The target here is the protein component of ribonuclease P, from a Candidatus Giovannonibacteria bacterium; in bacteria this small protein partners a catalytic RNA that trims precursor tRNAs. The binder is a nanobody, a single antibody domain that reaches its target mainly through three loops: CDR1, CDR2 and CDR3. Every pose and every outcome below was computed, inferred from how a model judged the interface, and nothing was measured at the bench.

Target sequence: MLPSKFRLKGAQKPLIFQRARTYASKLFLLRLGQLSPGEESKFAFVVGSKKVKKAVVRNKIKRRAREIIRKKLPFIKKGNFAIFIFTADCAKATFKDMEGEICAALEKAKLV

Starting nanobody: EVQLVESGGGLVQAGGSLRLSCVASGILVEDRLLAWYRQPPGNERDWVATIVEEFEFYADSVKGRFTVSRDNAKNTLYLQMNSLEPEDTATYYCWDGVDEIWGQGTLVTVSS

Folding the sequences together gives this model.
């Protein structure tokens, strides 16, 4: 195995915090990591304050994203950690636009 | 501009404790995907811990000994390191996964 450089200091944790397993959308980047296979998938939603300066707008984006994911949870495969990093374009997006992009990303990443 | 500045490194005896700080400017730590990495002398940079929303993740080598946290009022990310071992000797970096910005690093040396 090429285990030496990937077993450095016992760190086998997913590359979700680098460029690996990233899926791009007009409204966000989706970064994926693995959890235990039987564990429920978990989701985090990040909106950069540098690009979306008003907190009320950032919170609205997060609230909408959480609702969209909540509706999809029964269909989502277990064992994944997914981080949505929203762009400034999301501030102007409708709920339906966000839903379409999030659902497409879930399919592309094979989470559903 | 986004800047991350680490501090708190130093020389510590094995079994000791140290708390690293990463002060952020240009972003709010509460809204970010943040991580600690370390680079042992002569080795590649290794992932240590990640914090995003309410989730914390740790490399197996530090699990139970290190704790990542943040103080939103001080706009600061922390790494509390307990039960330090000589193999924890490294330059520690904080990283912002939204803008992919690294700090300059702070050196931790653990002597036997």
């Amino acid at each position: 195995m090429l285990p030496s450089k990937f077993r450095l200091k016992g760190a086998q944790k997913p590359l979700i915090f680098q460029r690996a397993r990233t899926y791009a959308s007009k409204l966000f980047l989706l970064r994926l990591g693995q959890l235990s296979p039987g564990e429920e998938s978990k989701f985090a939603f990040v909106v950069g304050s540098k690009k979306v300066k008003k907190a009320v707008v950032r919170n609205k984006i997060k609230r909408r994203a959480r609702e969209i994911i909540r509706k999809k949870l029964p269909f989502i495969k277990k064992g994944n950690f997914a981080i949505f990093i929203f762009t400034a374009d999301c501030a102007k997006a409708t709920f339906k636009d966000m839903e379409g992009e999030i659902c497409a990303a879930l399919e592309k990443a094979k989470l559903v | 501009e986004v800047q991350l500045v680490e501090s708190g490194g130093g020389l510590v005896q094995a079994g000791g404790s140290l708390r690293l700080s990463c002060v952020a400017s240009g972003i709010l730590v509460e809204d970010r995907l943040l991580a600690w990495y370390r680079q042992p002398p002569g080795n590649e940079r290794d992932w240590v811990a990640t914090i995003v929303e309410e989730f914390e993740f740790y490399a197996d080598s530090v699990k139970g000994r290190f704790t990542v946290s943040r103080d939103n009022a001080k706009n600061t990310l922390y790494l509390q390191m307990n039960s330090l071992e000589p193999e924890d000797t490294a330059t520690y970096y904080c990283w912002d996964g939204v803008d992919e910005i690294w700090g300059q690093g702070t050196l931790v040396t653990v002597s036997s």

Residues are numbered straight along each chain, not by an antibody scheme.

The starting design sat on a face of the target with two characters. One part was greasy: strand residues Ala44, Phe45, Phe81, Ile83 and Ile85, with Phe17 from a nearby loop. The other was basic: Arg58, Lys62 and Arg66 on a helix, and Arg31 on a strand. The binder answered both. From CDR1, Asp31 formed salt bridges with Arg58 and Lys62, while Leu33 rested on Phe17 and Ile83. From CDR2, Val52 lay against Ala44 and Phe81, and Glu53 paired with Arg66. From CDR3, Val98 covered Ile85 and Glu100 paired with Arg31. This was the first reference, and each design below changed whichever reference stood at the time.

V52Y in CDR2

The first edit replaced Val52 with tyrosine. In the reference, this small greasy side chain touched the target's Ala44 and Phe81.

V52Y was expected to weaken binding, and by a wide margin, so the reference stayed as it was.

The model found no pose it could trust for Tyr52, so there were no new contacts to read. A likely reason is size: tyrosine is much bulkier than valine, and also carries a polar hydroxyl into a greasy spot.

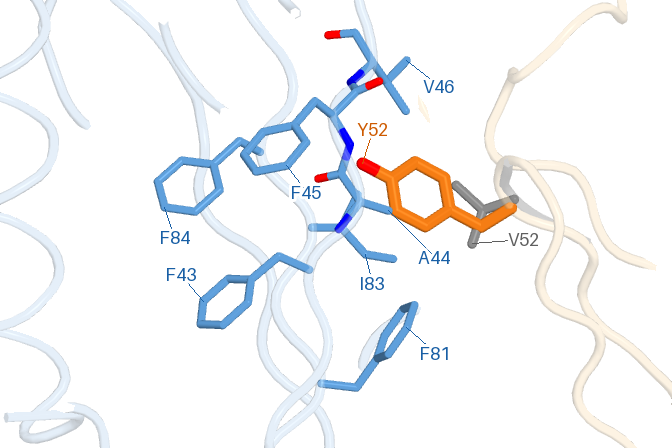
V52Y laid onto the earlier pose, with the old side chain in gray, the new one in orange and target residues Phe43, Ala44, Phe45, Val46, Phe81, Ile83 and Phe84 in blue. Each close-up shows one of several predicted models, with close polar atoms joined by dashes; the discussion ignores those that don't recur across predictions.

T50V in CDR2

Thr50, at the start of CDR2, became valine. The threonine touched the target's Phe17.

What T50V did to predicted binding, relative to the reference, was improve it. The edit was carried forward.

The pose shifted, and Val50 now met Pro14 instead of Phe17, as did the binder's Trp47. Valine is close to threonine in size but lacks the hydroxyl, which probably suits a greasy neighbor such as proline better.

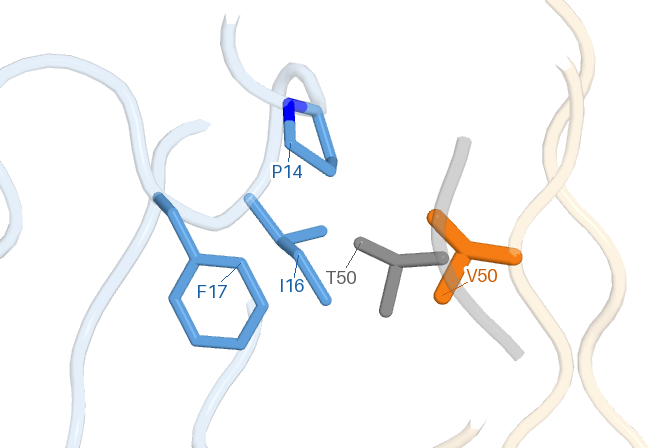
T50V beside target residues Pro14, Ile16 and Phe17.

F55I in CDR2

This edit exchanged one greasy side chain for another, Phe55 for isoleucine. In the new reference, Phe55 spread over the target's Lys42, Ala44 and Phe81.

With F55I in place, the binder plausibly bound the target worse, and the edit was dropped.

Ile55 kept only Phe81. The pose moved too, and the binder's Phe57 lost its contact with Ile16. Isoleucine is smaller and has no aromatic ring, so it probably covered less of this patch.

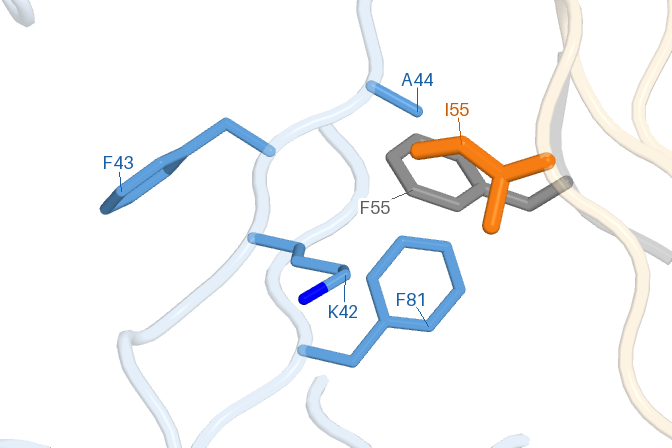
F55I with target residues Lys42, Phe43, Ala44 and Phe81.

F57V in CDR2

Two positions along, Phe57 was cut down to valine. The phenylalanine touched the target's Ile16 and Phe81.

F57V left the predicted hold of the binder on the target, versus the reference, about as it was. With no gain, it was not kept.

Val57 held on to Phe81 but let go of Ile16, and a salt bridge between the binder's Glu30 and the target's Arg58 also disappeared. Those losses would suggest a weaker design, so the contacts do not explain the level result.

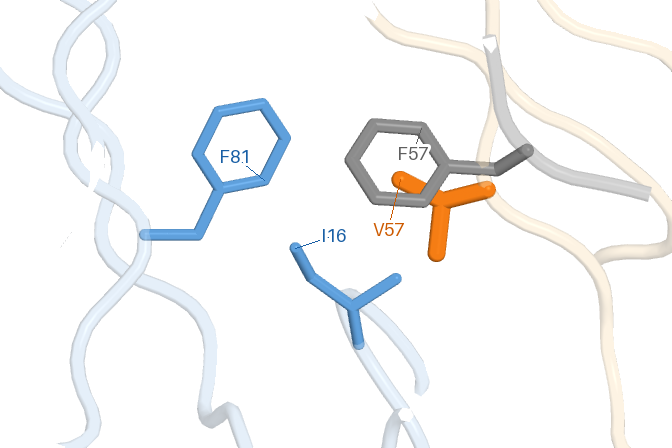
F57V with target residues Ile16 and Phe81.

G26D in CDR1 with E56L in CDR2

Two edits came together. Gly26 only grazed the target's Lys50, and Glu56 had no lasting contact with the target at all.

With G26D and E56L applied, binding to the target was presumably enhanced. Both edits were carried forward.

On paper little changed: Asp26 still only grazed Lys50, and Leu56 touched nothing steadily. A negative charge near a lysine may have helped, but the pair was never separated, so neither edit can claim the gain.

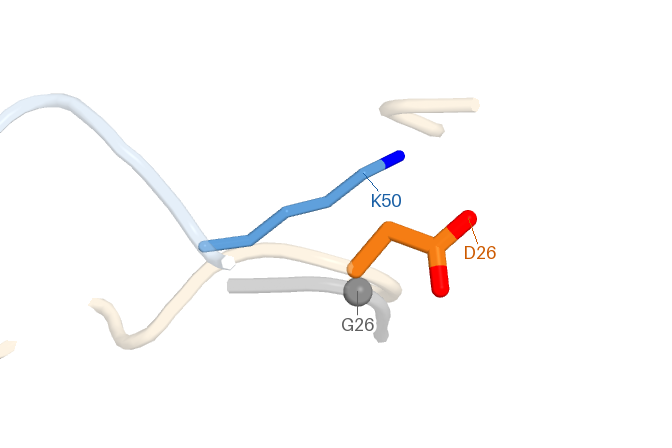
G26D near target residue Lys50.

D31W in CDR1

Asp31 was replaced by tryptophan. The aspartate held salt bridges with both Arg58 and Lys62 on the target's helix.

If D31W were made, binding to the target would probably be compromised. The reference did not change.

Trp31 found plenty to touch, lying against Arg58, Asn59 and Lys62, and the binder's Glu53 picked up a salt bridge with Lys62. The likely shortfall is charge: tryptophan has none to offer two basic residues.

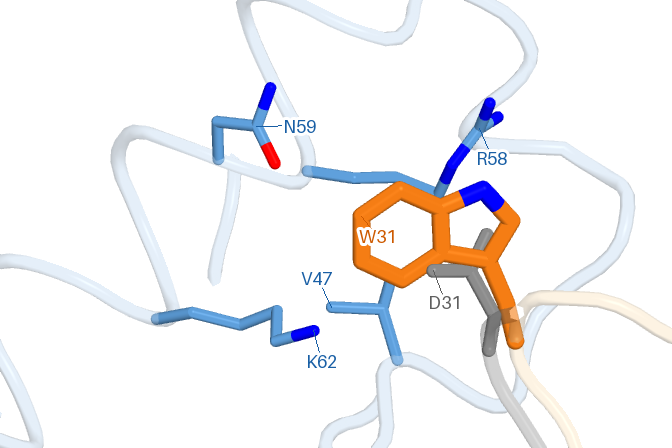
D31W with target residues Val47, Arg58, Asn59 and Lys62.

D26Q in CDR1 with G97R in CDR3

One edit turned the recently added Asp26, still just grazing Lys50, into glutamine. The other put arginine in place of Gly97, whose backbone hydrogen-bonded to the target's Arg31.

D26Q and G97R together were expected to weaken binding severely, and neither was kept.

No dependable pose emerged for either new residue. Charge offers one reading: the pair removed an acid near a lysine and set an arginine close to another arginine. Which edit did more harm cannot be told.

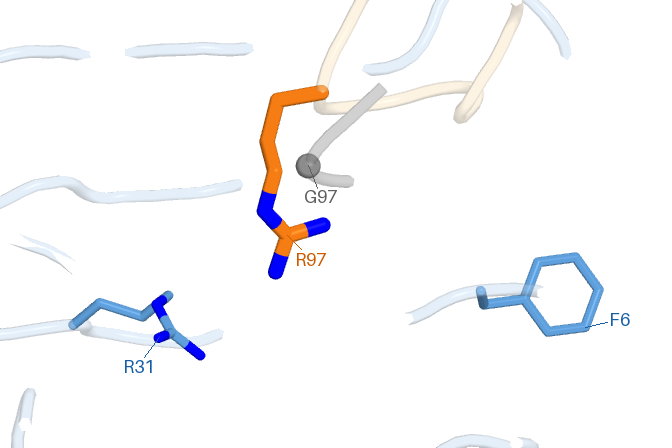
G97R with target residues Phe6 and Arg31.

L28F with D31N, both in CDR1

Leu28 made only slight contact with the target's Arg58, while Asp31 held its salt bridges with Arg58 and Lys62. They became phenylalanine and asparagine.

What the L28F and D31N variant did to predicted binding, relative to the reference, was reduce it. Both edits were set aside.

The pose shifted. Phe28 now lay squarely against Arg58, and Asn31 kept a hydrogen bond to Lys62 but no salt bridge. Asparagine is nearly aspartate's size without its charge, which may be what was missed, though L28F could have contributed.

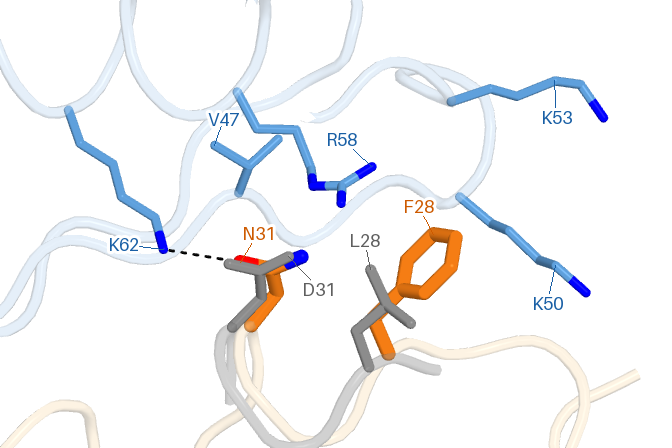
L28F and D31N with target residues Val47, Lys50, Lys53, Arg58 and Lys62.

D31P in CDR1

Here Asp31, with the same two salt bridges to Arg58 and Lys62, was replaced by proline.

With D31P in place, the binder plausibly bound the target far worse, and the reference stood.

The model could not place Pro31 reliably. Proline brings no charge and also stiffens the backbone, and either could have hurt a loop that was presenting an acid to two basic residues.

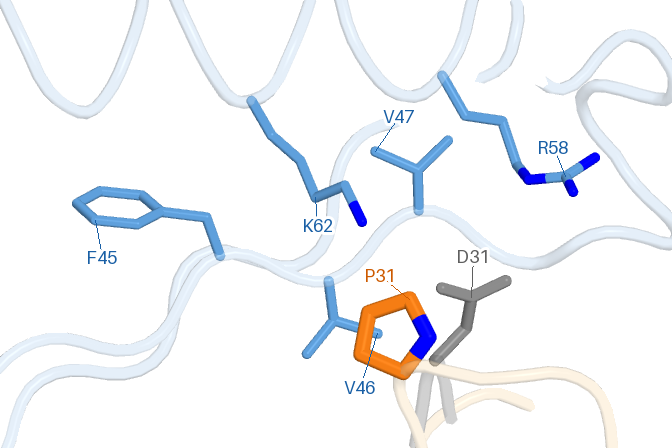
D31P with target residues Phe45, Val46, Val47, Arg58 and Lys62.

D31Y in CDR1

The same aspartate, paired with Arg58 and Lys62, was next exchanged for tyrosine, which is large, aromatic and uncharged.

D31Y left the predicted hold of the binder on the target, versus the reference, much looser. It was not carried forward.

Tyr31 lay against Arg58 alone. The pose shifted, the binder's Glu53 gained a salt bridge with Lys62, and its Asp46 lost touch with the target's Gln12. As with tryptophan, an aromatic ring probably could not stand in for the missing negative charge.

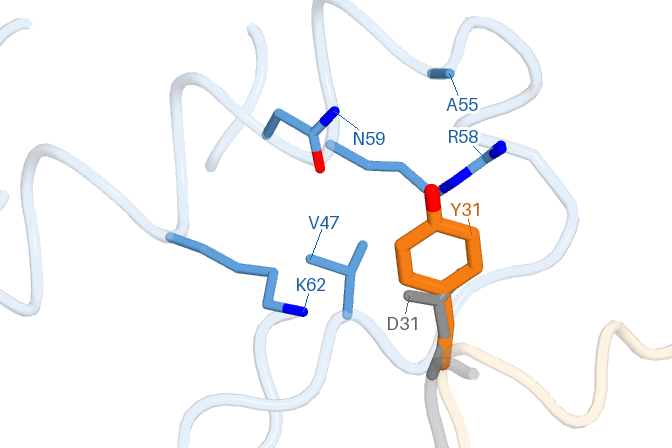
D31Y with target residues Val47, Ala55, Arg58, Asn59 and Lys62.

E30W with R32Q, both in CDR1

These edits flanked Asp31. Glu30 formed a salt bridge with the target's Arg58, and the side chain of Arg32 hydrogen-bonded to the backbone of Gly48. They became tryptophan and glutamine.

With E30W and R32Q applied, binding to the target was presumably maintained. The pair was not kept.

Trp30 had no steady contact, and Gln32 just skimmed Val46, Gly48 and Ser49. Elsewhere, Leu28 gained a backbone hydrogen bond to Ser49 and lay against it, and Val50 reached Phe17. These gains may have offset the losses.

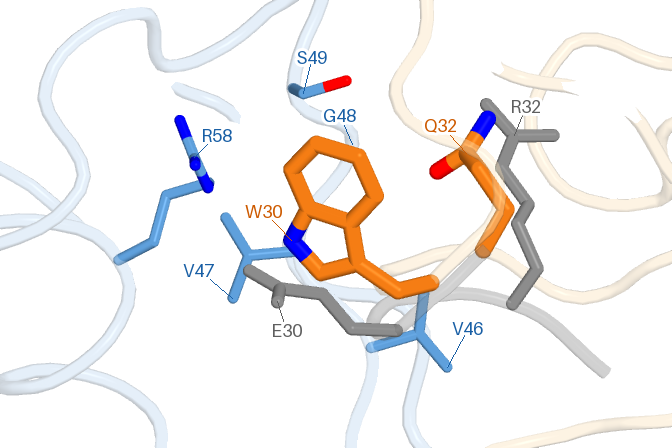
E30W and R32Q with target residues Val46, Val47, Gly48, Ser49 and Arg58.

L28S in CDR1 with W95Y in CDR3

Leu28 brushed the target's Arg58, and Trp95 brushed Leu8 and Arg31. The edits made them serine and tyrosine.

If L28S and W95Y were made, binding to the target would probably be compromised. Neither was kept.

Ser28 still brushed Arg58, but Tyr95 had no steady contact left. Tyrosine is smaller than tryptophan and may have covered less, yet serine is also smaller and less greasy than leucine, so the blame stays shared.

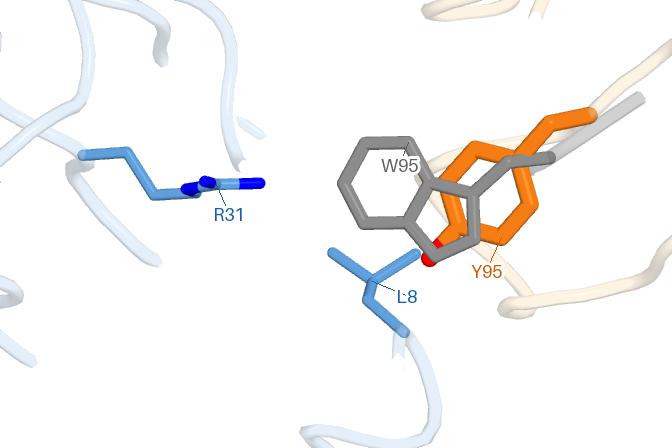
W95Y with target residues Leu8 and Arg31.

V52Y in CDR2, on the updated reference

The first edit came round again, now in a binder that also carried T50V, G26D and E56L. Val52 still sat on Ala44 and Phe81.

V52Y was expected to weaken binding, again by a wide margin, and the reference stayed put.

Once more no trustworthy pose appeared for Tyr52. The changed surroundings had not made the position any more welcoming, which fits the idea that tyrosine is too big or too polar there.

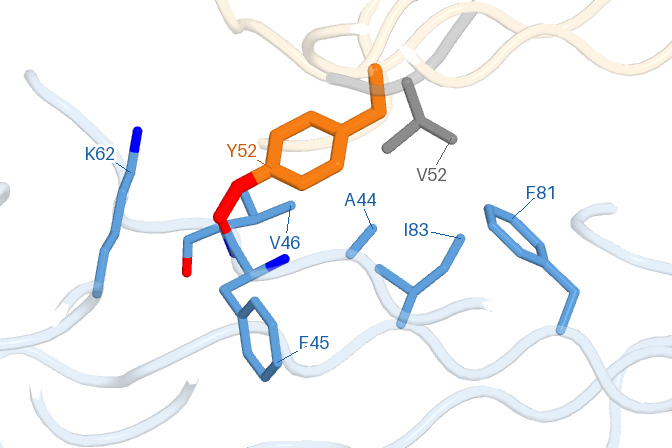
V52Y with target residues Ala44, Phe45, Val46, Lys62, Phe81 and Ile83.

R32D in CDR1

Arg32, whose side chain hydrogen-bonded to the backbone of the target's Gly48, became aspartate, a full reversal of charge.

What R32D did to predicted binding, relative to the reference, was improve it. The edit was carried forward.

Asp32 itself only skimmed Val46, but the pose shifted and Leu28 gained both a backbone hydrogen bond to Ser49 and contact with it. An acid probably suits this strongly basic face better than an arginine does, even without a direct salt bridge.

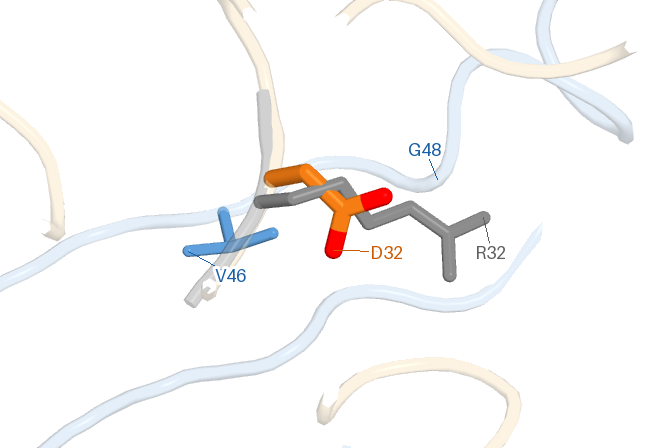
R32D with target residues Val46 and Gly48.

V98G in CDR3

Val98, which covered the target's Ile85, was stripped back to glycine.

With V98G in place, the binder plausibly bound the target about the same, and the edit was not kept.

The pose shifted and many contacts changed. Gly98 made a backbone hydrogen bond to Lys51, while the binder's Gln3, Leu33 and Asp99 reached Lys50, Val46 and Gly48. In exchange, Asp31 lost Arg58, and Glu53 lost Phe45 and Arg66. Gains and losses may simply have balanced.

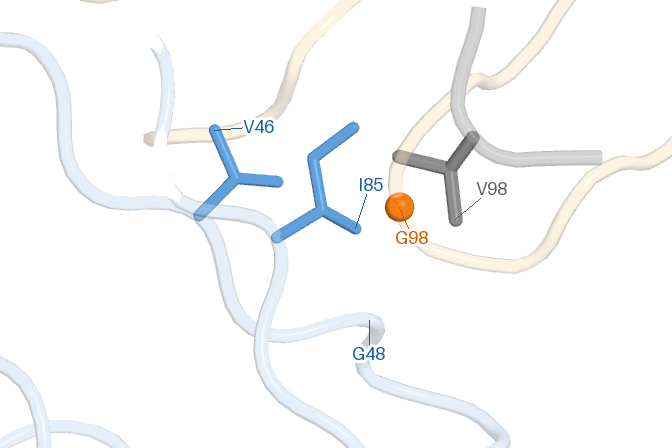
V98G with target residues Val46, Gly48 and Ile85.

L28P in CDR1

Leu28, now joined to the target's Ser49 by a backbone hydrogen bond as well as side-chain contact, was changed to proline.

L28P left the predicted hold of the binder on the target, versus the reference, much looser, and it was dropped.

Pro28 still touched Ser49 but lost the hydrogen bond, though Asp26 made a backbone one to the same residue. Proline's stiff backbone may have disturbed the loop; the contacts alone do not account for so large a drop.

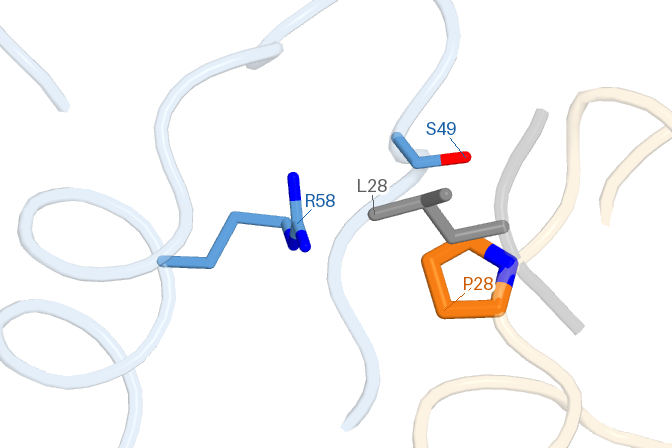
L28P with target residues Ser49 and Arg58.

D31V in CDR1

Asp31 still held Arg58 and Lys62 through salt bridges, now with a second acid at Asp32 close by. The edit made it valine.

With D31V applied, binding to the target was presumably much reduced. The aspartate stayed.

Val31 touched nothing steadily. Neighboring acids stepped in, Glu30 pairing with Arg58 and Asp32 with Lys62, and Val98 reached Val46. But the pose shifted, Leu28 lost Ser49 and Leu33 lost Ile83. The substitute salt bridges apparently did not make up for losing the acid at 31.

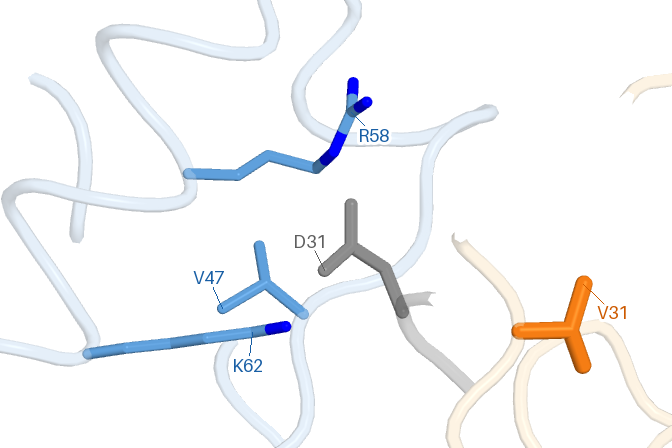
D31V with target residues Val47, Arg58 and Lys62.

I27V in CDR1 with F55Q in CDR2

Ile27 skimmed the target's Ser49 and Lys50. Phe55 covered Lys42, Phe43, Ala44 and Phe81. They became valine and glutamine.

If I27V and F55Q were made, binding to the target would probably be badly compromised. Neither was kept.

The pose shifted. Val27 skimmed only Ser49, while Gln55 hydrogen-bonded to the backbone of Leu8 and Gly10 and lay against Lys9. Asp26 gained a salt bridge with Lys50, and Leu33 reached Val46. A polar side chain was probably a poor replacement for an aromatic one on a greasy patch, though I27V may have played a part.

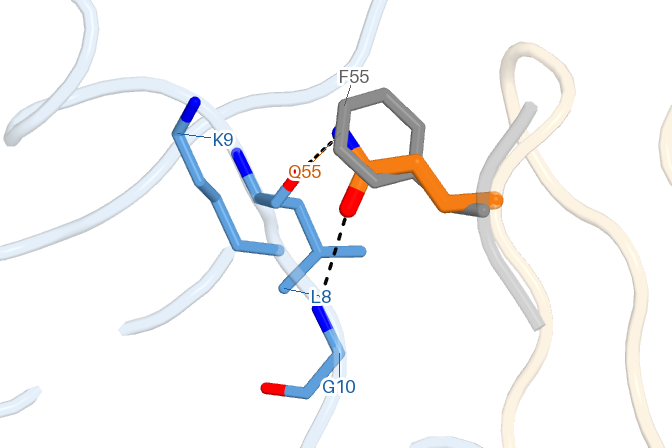
F55Q, with the old binder laid onto the new pose and target residues Leu8, Lys9 and Gly10 shown.

Where it ended

The best design was the one carrying T50V, G26D, E56L and R32D, and it was predicted to bind far better than the starting nanobody.

Final nanobody: EVQLVESGGGLVQAGGSLRLSCVASDILVEDDLLAWYRQPPGNERDWVAVIVEEFLFYADSVKGRFTVSRDNAKNTLYLQMNSLEPEDTATYYCWDGVDEIWGQGTLVTVSS

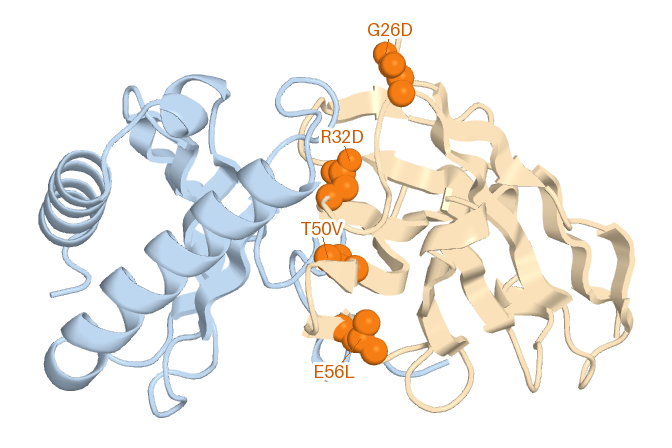
The whole final complex, target in pale blue and binder in pale orange, with the side chains that differ from the start as orange spheres.

What this target wants from a binder

The predictions favor a binder that meets the basic helix with acid and the greasy strands with well-fitted hydrophobic side chains.

Position 31 gave the clearest lesson. It wants aspartate, facing Arg58 and Lys62. Tryptophan, tyrosine, valine and proline were all predicted to be worse, and so was asparagine, though that came with L28F. More acid around it also seems welcome: R32D helped by itself, while G26D helped only in company with E56L. Adding positive charge near Arg31 looks unwise, although G97R was tried only alongside D26Q.

In CDR2, position 52 wants a compact greasy residue such as valine, and tyrosine should be avoided. Position 50 favored valine over threonine, near Pro14. Position 55 wants a broad aromatic: isoleucine was predicted to be worse, and glutamine much worse, if with I27V beside it. Positions 57 and 98 looked more forgiving, accepting valine and glycine at no predicted cost.

At position 28, keep leucine and avoid proline; the phenylalanine and serine results came in pairs and settle less. Trp95 is worth keeping for the same cautious reason. Glu53, with Arg66, and Glu100, with Arg31, fit the same pattern of acid against base, but neither was ever changed, so their importance remains a guess from the contacts.